Scientist: A lone tyrosine stands out among the leucines and isoleucine on the strands of this site. The target is a bacterial protein containing a putative restriction endonuclease domain.

Target sequence: MIGTLTQWEEIVRDPALQDLPYKIETNARGQLILSPHKKTHSHQQAQILLLLQHLRGGKLLVECAVRTSDGVKVADVAWASDERYEAAGSLFEQAPELCIEVKSEANTWEELAYKRGLYLAAGAREVWICDEAGTLRFFDADGERTTSALVPEAPVRL

Starting 87-residue minibinder: MPKIKRIIIWIEGNNLVAVMETEDGNLLVVRVRKPDRFFRDEKLRLKAIAFAIQEALEKFENLKSGNYDYFELDLEDFELLLEELEQ

Here is the predicted structure of the unmutated complex.
């Protein structure tokens, strides 16, 4: 069986795994899930980072590992208050307040909706999904929102 | 050669199993058999995963497109790699 907390720390420290051009996640069944990075995915992440660069306090993160009920998931972009950031070890046991996923051709809307639920259950206050065109959708525990409560000025289109 | 969409890896008995899904819908199943004591050490398990991924990628580049059941990696090569990684 794989997927223990000790295993995550070993995964992030293993040079052979970290040199692979894949994002590594786990699930509750003890499996490793590797997904390739895409060129469009990297561009959208950079645009989101620029959008969020003016947030006061907290930490803006990329490839942020979060403990969920279905293993460790890696948010493409996240923002965490100082409190949650300082409480985290090698991964967030309580999700950052904001978790963001960028859609690529390699994942489906159903997969992203599933991860969204995992982040919210792990304590995220908002989850954003950015599609291939750069359109942002904002979600909280009550469902989809027209605007972000955390970042009210966030545009719908990057 | 088709691009890899996803790789899922787990342990099944005395086998480390990797399923590689391509963007065109094909699957490649790789199994690496090893001694039982090997799976009790988490550090060795992680090194076995890295080895299985590397071997599967190299063999996959040499395969024609199509649906695949599986192939088994050479345990002898795997043990040699593990000895090098533990240095």
């Amino acid at each position: 069986m794989i997927g223990t907390l000790t295993q995550w720390e070993e995964i992030v420290r293993d040079p052979a795994l970290q040199d692979l051009p894949y994002k590594i996640e786990t699930n509750a069944r003890g499996q490793l899930i590797l997904s390739p990075h895409k060129k469009t995915h990297s561009h959208q992440q950079a645009q989101i980072l620029l959008l969020l660069q003016h947030l006061r306090g907290g930490k803006l993160l990329v490839e942020c590992a979060v403990r969920t009920s279905d293993g460790v998931k890696v948010a493409d972009v996240a923002w965490a208050s100082d409190e949650r950031y300082e409480a985290a070890g090698s991964l967030f046991e309580q999700a950052p307040e904001l978790c963001i996923e960028v859609k690529s051709e390699a994942n489906t809307w159903e997969e992203l909706a599933y991860k969204r639920g995992l982040y919210l259950a792990a304590g995220a206050r908002e989850v954003w999904i950015c599609d291939e065109a750069g359109t942002l959708r904002f979600f909280d525990a009550d469902g989809e929102r027209t605007t972000s409560a955390l970042v009210p000025e966030a545009p719908v289109r990057l | 050669m088709p691009k890899i969409k996803r790789i899922i890896i787990w342990i099944e008995g005395n086998n480390l199993v990797a399923v590689m899904e391509t963007e065109d819908g094909n699957l490649l199943v790789v199994r690496v058999r090893k001694p039982d004591r090997f799976f009790r050490d988490e550090k060795l398990r992680l090194k076995a995963i890295a080895f299985a991924i590397q071997e599967a990628l190299e063999k996959f580049e040499n395969l024609k497109s199509g649906n695949y059941d599986y192939f088994e990696l050479d345990l002898e090569d795997f043990e040699l790699l593990l000895e090098e990684l533990e240095q």

How do they meet?

Colleague: The binder's first strand pairs with the target's backbone at L32 and L34, with binder I7 against that tyrosine, Y22. The binder's first helix covers target L17 and L20. All these structures, and the effects judged at their interfaces, are computed rather than measured.

Scientist: With that design as the baseline, take R45Q/K47I. Binder R45 grazes target M1, and K47 grazes D14. Is the mutant predicted to bind less well?

Colleague: No, comparable binding is predicted. Q45 has no lasting contact and I47 still only brushes D14, so little seems at stake in this pose. The baseline stays.

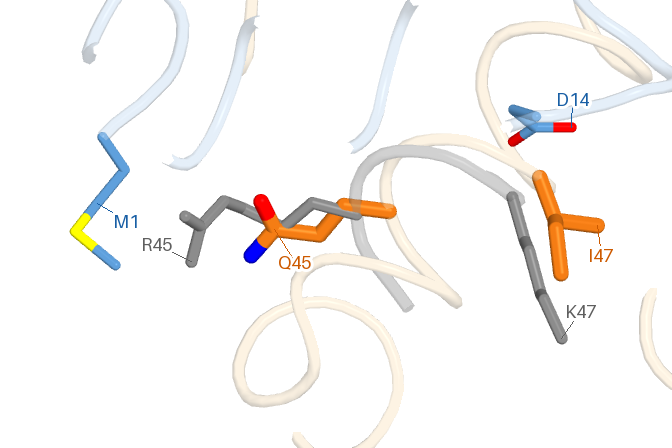
R45Q/K47I near target M1 and D14, with old side chains gray, new ones orange and target residues blue. The close-ups each come from a single predicted structure, whose polar contacts are dashed; the discussion ignores those that don't recur across predictions.

Scientist: Binder E23 forms a salt bridge with target K38, and L46 rests against Q7 and E10. Is complex formation favoured or disfavoured by E23K/L46I?

Colleague: Neither, in the prediction, so the baseline stands. K23 pairs with target E105 instead, and I46 meets E10, D14 and L17. With both acidic and basic neighbours, position 23 can plausibly use either charge.

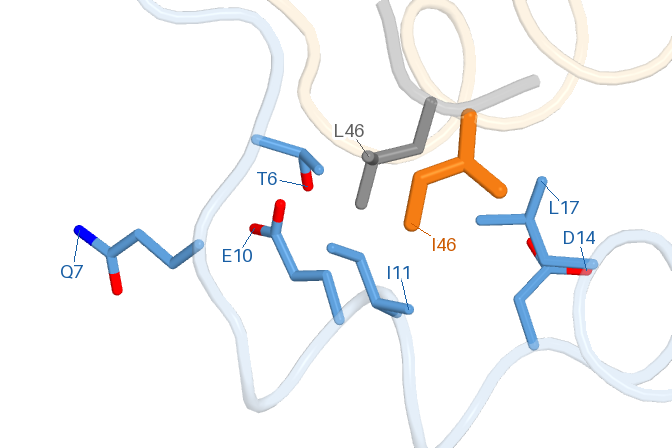
L46I among target Q7, E10, D14 and L17.

Scientist: What is the net effect of E42D/L57M? Binder E42 skims target T6 and E10, and L57 skims Y22.

Colleague: No net effect is predicted, and neither replacement is kept. The shorter D42 falls out of contact, while M57 remains marginal at Y22.

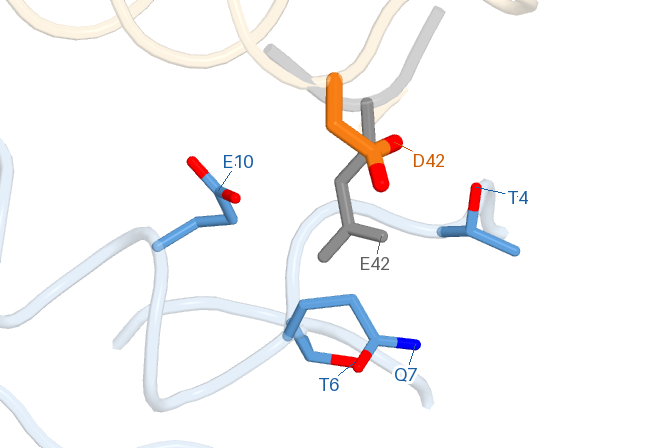
E42D near target T6 and E10.

Scientist: Binder L27 has no regular partner, and E42 again skims target T6 and E10. If we make L27K/E42L, do we lose predicted affinity?

Colleague: No, we are predicted to gain it, and this mutant becomes the baseline. K27 makes no steady contact, but L42 settles against E10. The pose shifts, bringing binder I9 and I11 onto target L5. Swapping an acid for a leucine beside a glutamate may ease repulsion and add packing, though the two replacements are never separated.

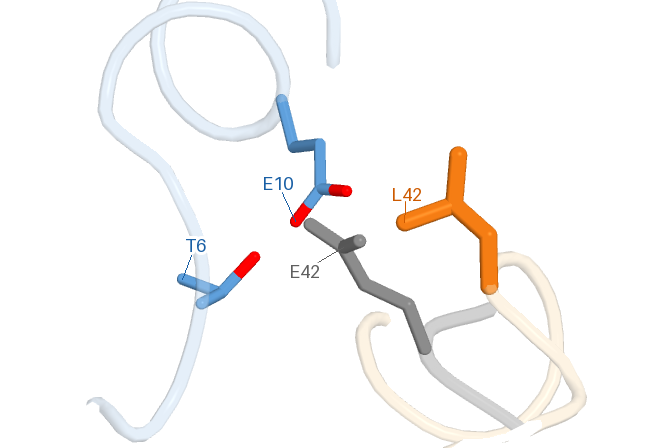
E42L beside target T6 and E10, with the old binder laid onto the new pose.

Scientist: Binder E23 now lies near the like charge of target E105, and F39 brushes T4. Is E23H/F39Y expected to bind less well?

Colleague: Yes, weaker binding is predicted, so we keep the baseline. H23 leans on E105, and Y39 loses its light touch. Removing a like charge ought to help, so the contacts don't explain this well.

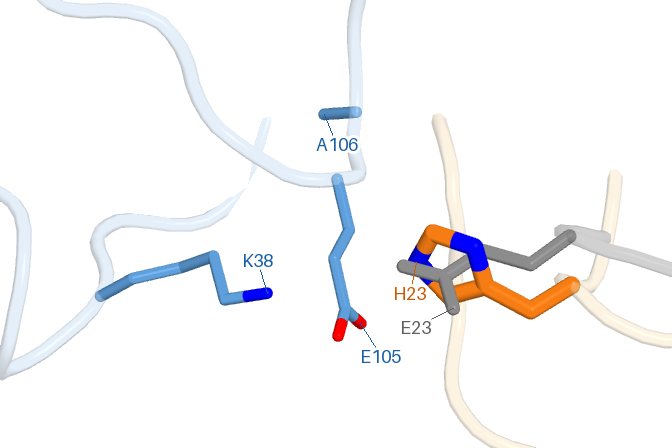
E23H near target K38, E105 and A106.

Scientist: Binder R40 has no steady target contact, and A50 only just reaches target A16. Does R40K/A50L favour or disfavour the complex?

Colleague: The prediction favours it, and both replacements join the baseline. K40 also lacks a partner, while L50 reaches target L20. The larger side chain probably fills hydrophobic space that alanine leaves open, although it isn't tested alone.

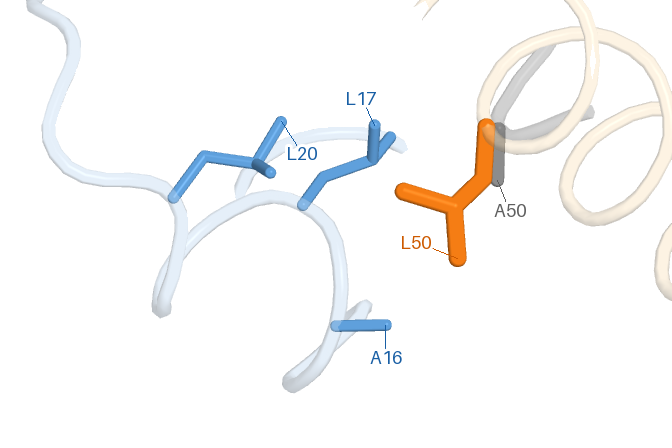
A50L beside target A16, L17 and L20.

Scientist: In this baseline, binder K5 and R6 both form salt bridges with target E111. What is the net effect of K5I/R6M?

Colleague: A large predicted loss, so the baseline holds. I5 merely grazes target L34, S35 and P36, M6 lies on I33, and binder I53 leaves L34. Hydrophobic contact seems a poor substitute for a positive charge facing E111.

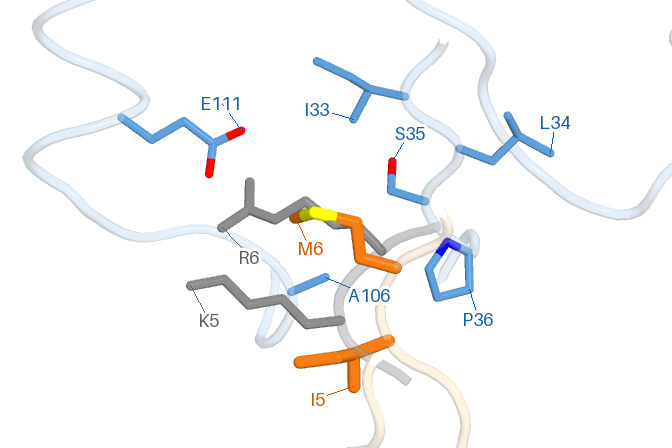
K5I/R6M near target I33, L34, S35, P36 and E111.

Scientist: If we make K5D/I9F, do we lose modelled affinity? Binder K5 pairs with target E111, while I9 touches L5 and hydrogen-bonds to L32 through the backbone.

Colleague: Yes, predicted affinity falls sharply, and the mutant is dropped. D5 sits against target A106. F9 keeps the backbone bond but trades L5 for L34, and in the shifted pose binder L16 and I49 also leave L5. An acid near E111, a bulky ring in the core, or both could be responsible.

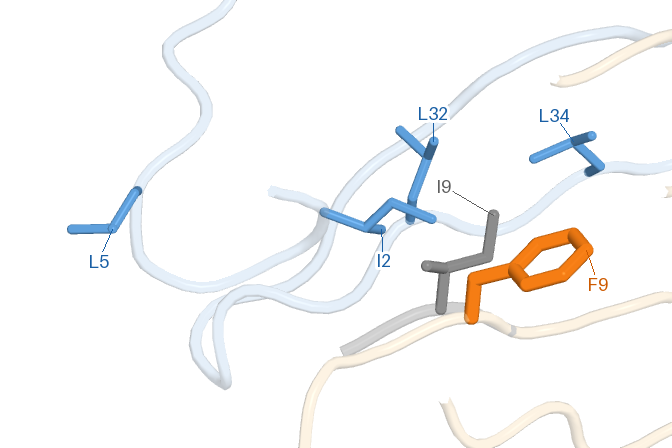
I9F among target I2, L5, L32 and L34.

Scientist: Binder I8 rests on target Q31, and E23 now lightly touches K38, E105 and A106. Is weaker binding predicted for I8T/E23W?

Colleague: No, about the same is expected, leaving the baseline unchanged. T8, also beta-branched, keeps Q31. W23 spreads along the target loop from E105 to T108 and hydrogen-bonds to the E105 backbone, while binder K5 loses its salt bridge. Extra contact on that loop brings no evident net benefit.

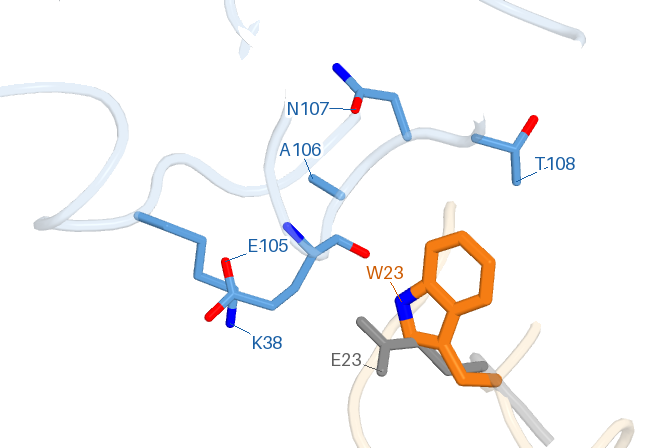
E23W along target E105, A106, N107 and T108.

Scientist: Is the complex favoured or disfavoured by I9Y/R45M? Binder I9 touches target L5 and bonds to the L32 backbone, and R45 now forms a salt bridge with E10.

Colleague: Disfavoured in the prediction, so neither is kept. Y9 holds on to L32, but M45 has no partner. The pose moves, and binder positions 9, 11 and 16 all lose target L5. Both aromatics at 9 coincide with disruption around L5, suggesting they fit poorly, though the lost salt bridge may matter too.

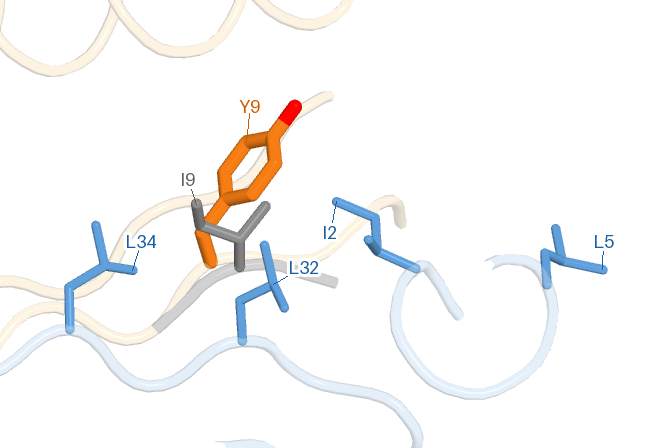
I9Y among target I2, L5, L32 and L34.

Scientist: Binder L16 contacts target L5, and I49 nestles against L5, T6 and L32. What is the net effect of L16Y/I49E?

Colleague: A large net loss in modelled binding, and the baseline remains. Neither new residue keeps a steady contact, the pose shifts, and binder I9 leaves L5. Burying a glutamate among leucines is likely to be costly, and the tyrosine may be too large.

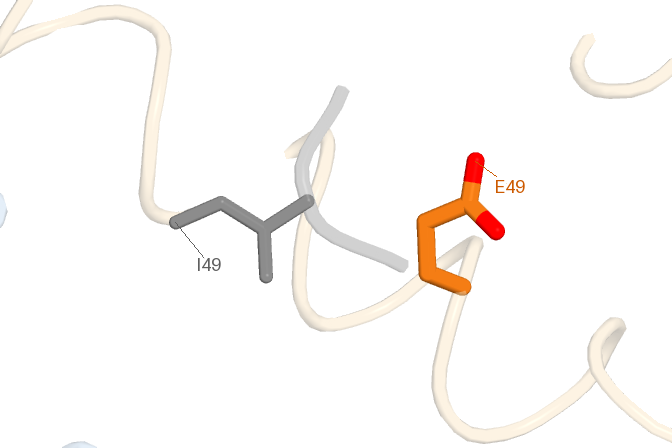
I49E with the old binder laid onto the new pose, and no target residue close enough to draw.

Scientist: Binder I4 brushes target Y22 and P36, and I53 sits against L20 and L34. If we make I4N/I53L, do we lose computed affinity?

Colleague: Yes, the predicted drop is steep, so the baseline stays. N4 hydrogen-bonds to target E105, but L53 loses its hydrophobic partners and binder K5 loses E111. Leucine branches differently from isoleucine and may fit less well, or N4 may draw the binder out of position.

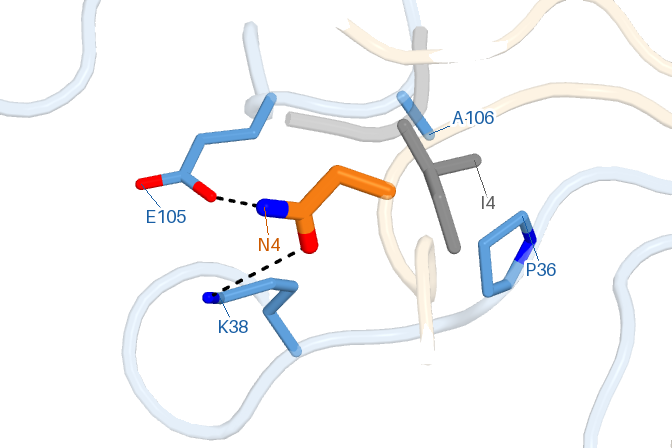
I4N near target P36, K38 and E105, with the old binder laid onto the new pose.

Scientist: Binder I7 lies against target Y22 and pairs with the L34 backbone, while F38 touches L5. Is I7K/F38V expected to bind less well?

Colleague: Yes, far weaker binding is predicted, and we set it aside. The prediction cannot place the binder reliably, so new contacts are unknown. Plausibly lysine puts a charge into a hydrophobic seam, while valine covers less of L5.

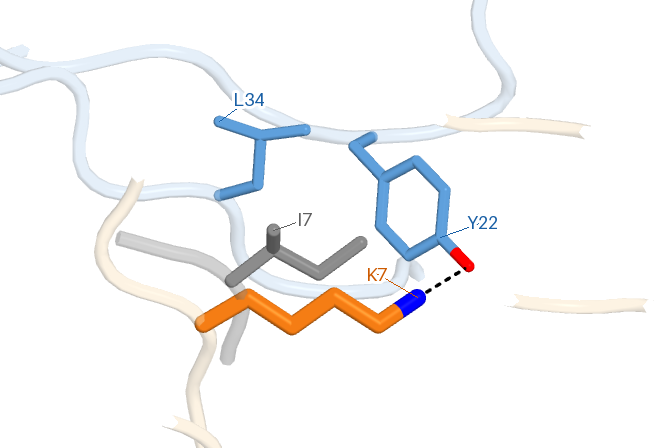
I7K beside target Y22 and L34.

Scientist: Does R6M/I7L favour or disfavour the complex? Binder R6 bridges to target E111, and I7 meets Y22 and L34.

Colleague: It is strongly disfavoured in the model, and the baseline holds. L7 preserves both the Y22 contact and the backbone bond. M6 again exchanges E111 for I33, and binder I53 again leaves L34. Both mutants containing R6M fare badly, which points to the arginine, though each carries another replacement.

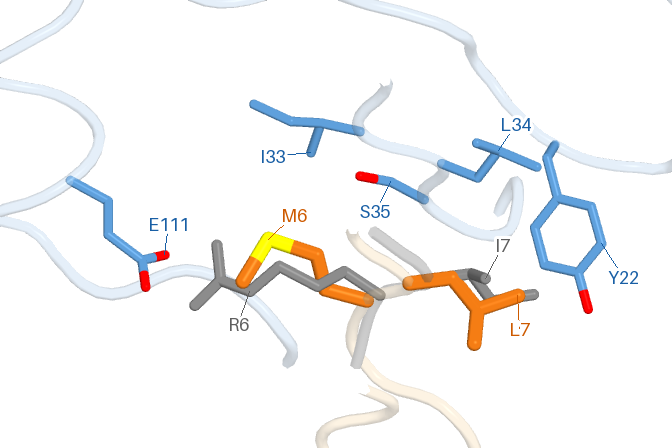
R6M/I7L near target Y22, I33, L34 and E111.

Scientist: What is the net effect of I7P/I8L? Binder I7 has those same partners, and I8 rests on target Q31.

Colleague: A large predicted loss, with no trustworthy placement of the binder, so neither is adopted. Proline lacks the backbone NH used in strand pairing, making it the likelier cause.

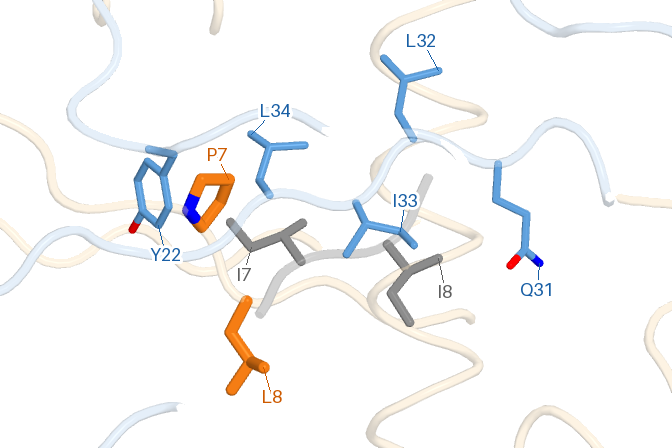
I7P/I8L laid onto the earlier design's pose, beside target Y22, Q31, L32, I33 and L34.

Scientist: Binder E55 and A56, in the first helix, have no steady target contacts. If we make E55K/A56L, do we lose predicted affinity?

Colleague: No, a gain is predicted, and both enter the baseline. Neither K55 nor L56 engages the target. Elsewhere, binder I4 settles on target P36 and L50 on A16 and L17, while K5 loses its salt bridge. The helix may seat differently, but direct contacts don't explain the gain.

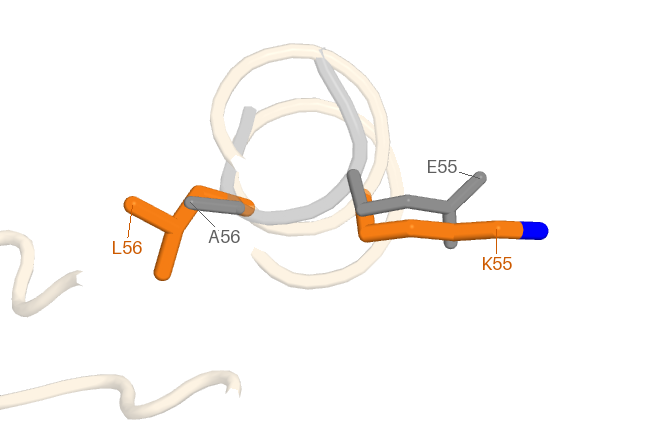
E55K/A56L, with no target residue close enough to draw.

Scientist: Which design comes out best overall?

Colleague: That one, carrying L27K/R40K/E42L/A50L/E55K/A56L. It is predicted to bind far better than the start, with a confidently modelled interface.

Final sequence: MPKIKRIIIWIEGNNLVAVMETEDGNKLVVRVRKPDRFFKDLKLRLKAILFAIQKLLEKFENLKSGNYDYFELDLEDFELLLEELEQ

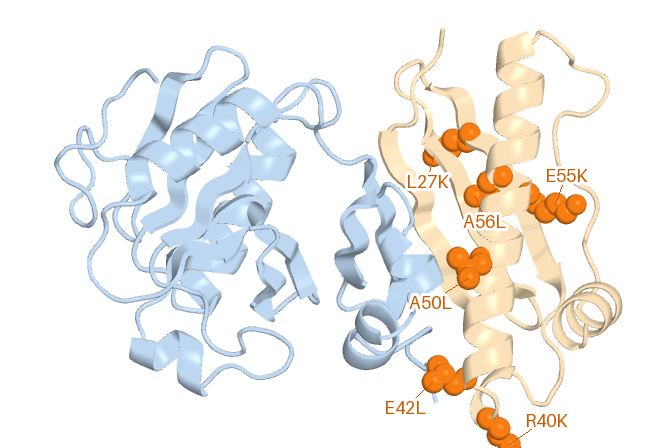
The whole final complex, with the target pale blue, the binder pale orange and side chains that differ from the start as orange spheres.

Scientist: So what does this target want from a binder?

Colleague: The predictions favour an unbroken edge strand, with isoleucines at binder positions 7 and 9 pairing with target L34 and L32, and I7 against Y22. They favour hydrophobic side chains around target L5, supplied by binder I9, I11, L16, F38 and I49. Along the helix, they favour leucine at 42 against target E10, and at 50 near A16, L17 and L20. Arginine at binder position 6 appears to suit target E111, and R45 pairs with E10, whereas K5's salt bridge seems dispensable and position 23 accepts varied side chains.

They argue against proline at 7, charges at 7 or 49, aromatics at 9 or 16, and removing R6, and they suggest caution even with leucine at 53. Because the replacements come in pairs, each single-position preference remains an inference.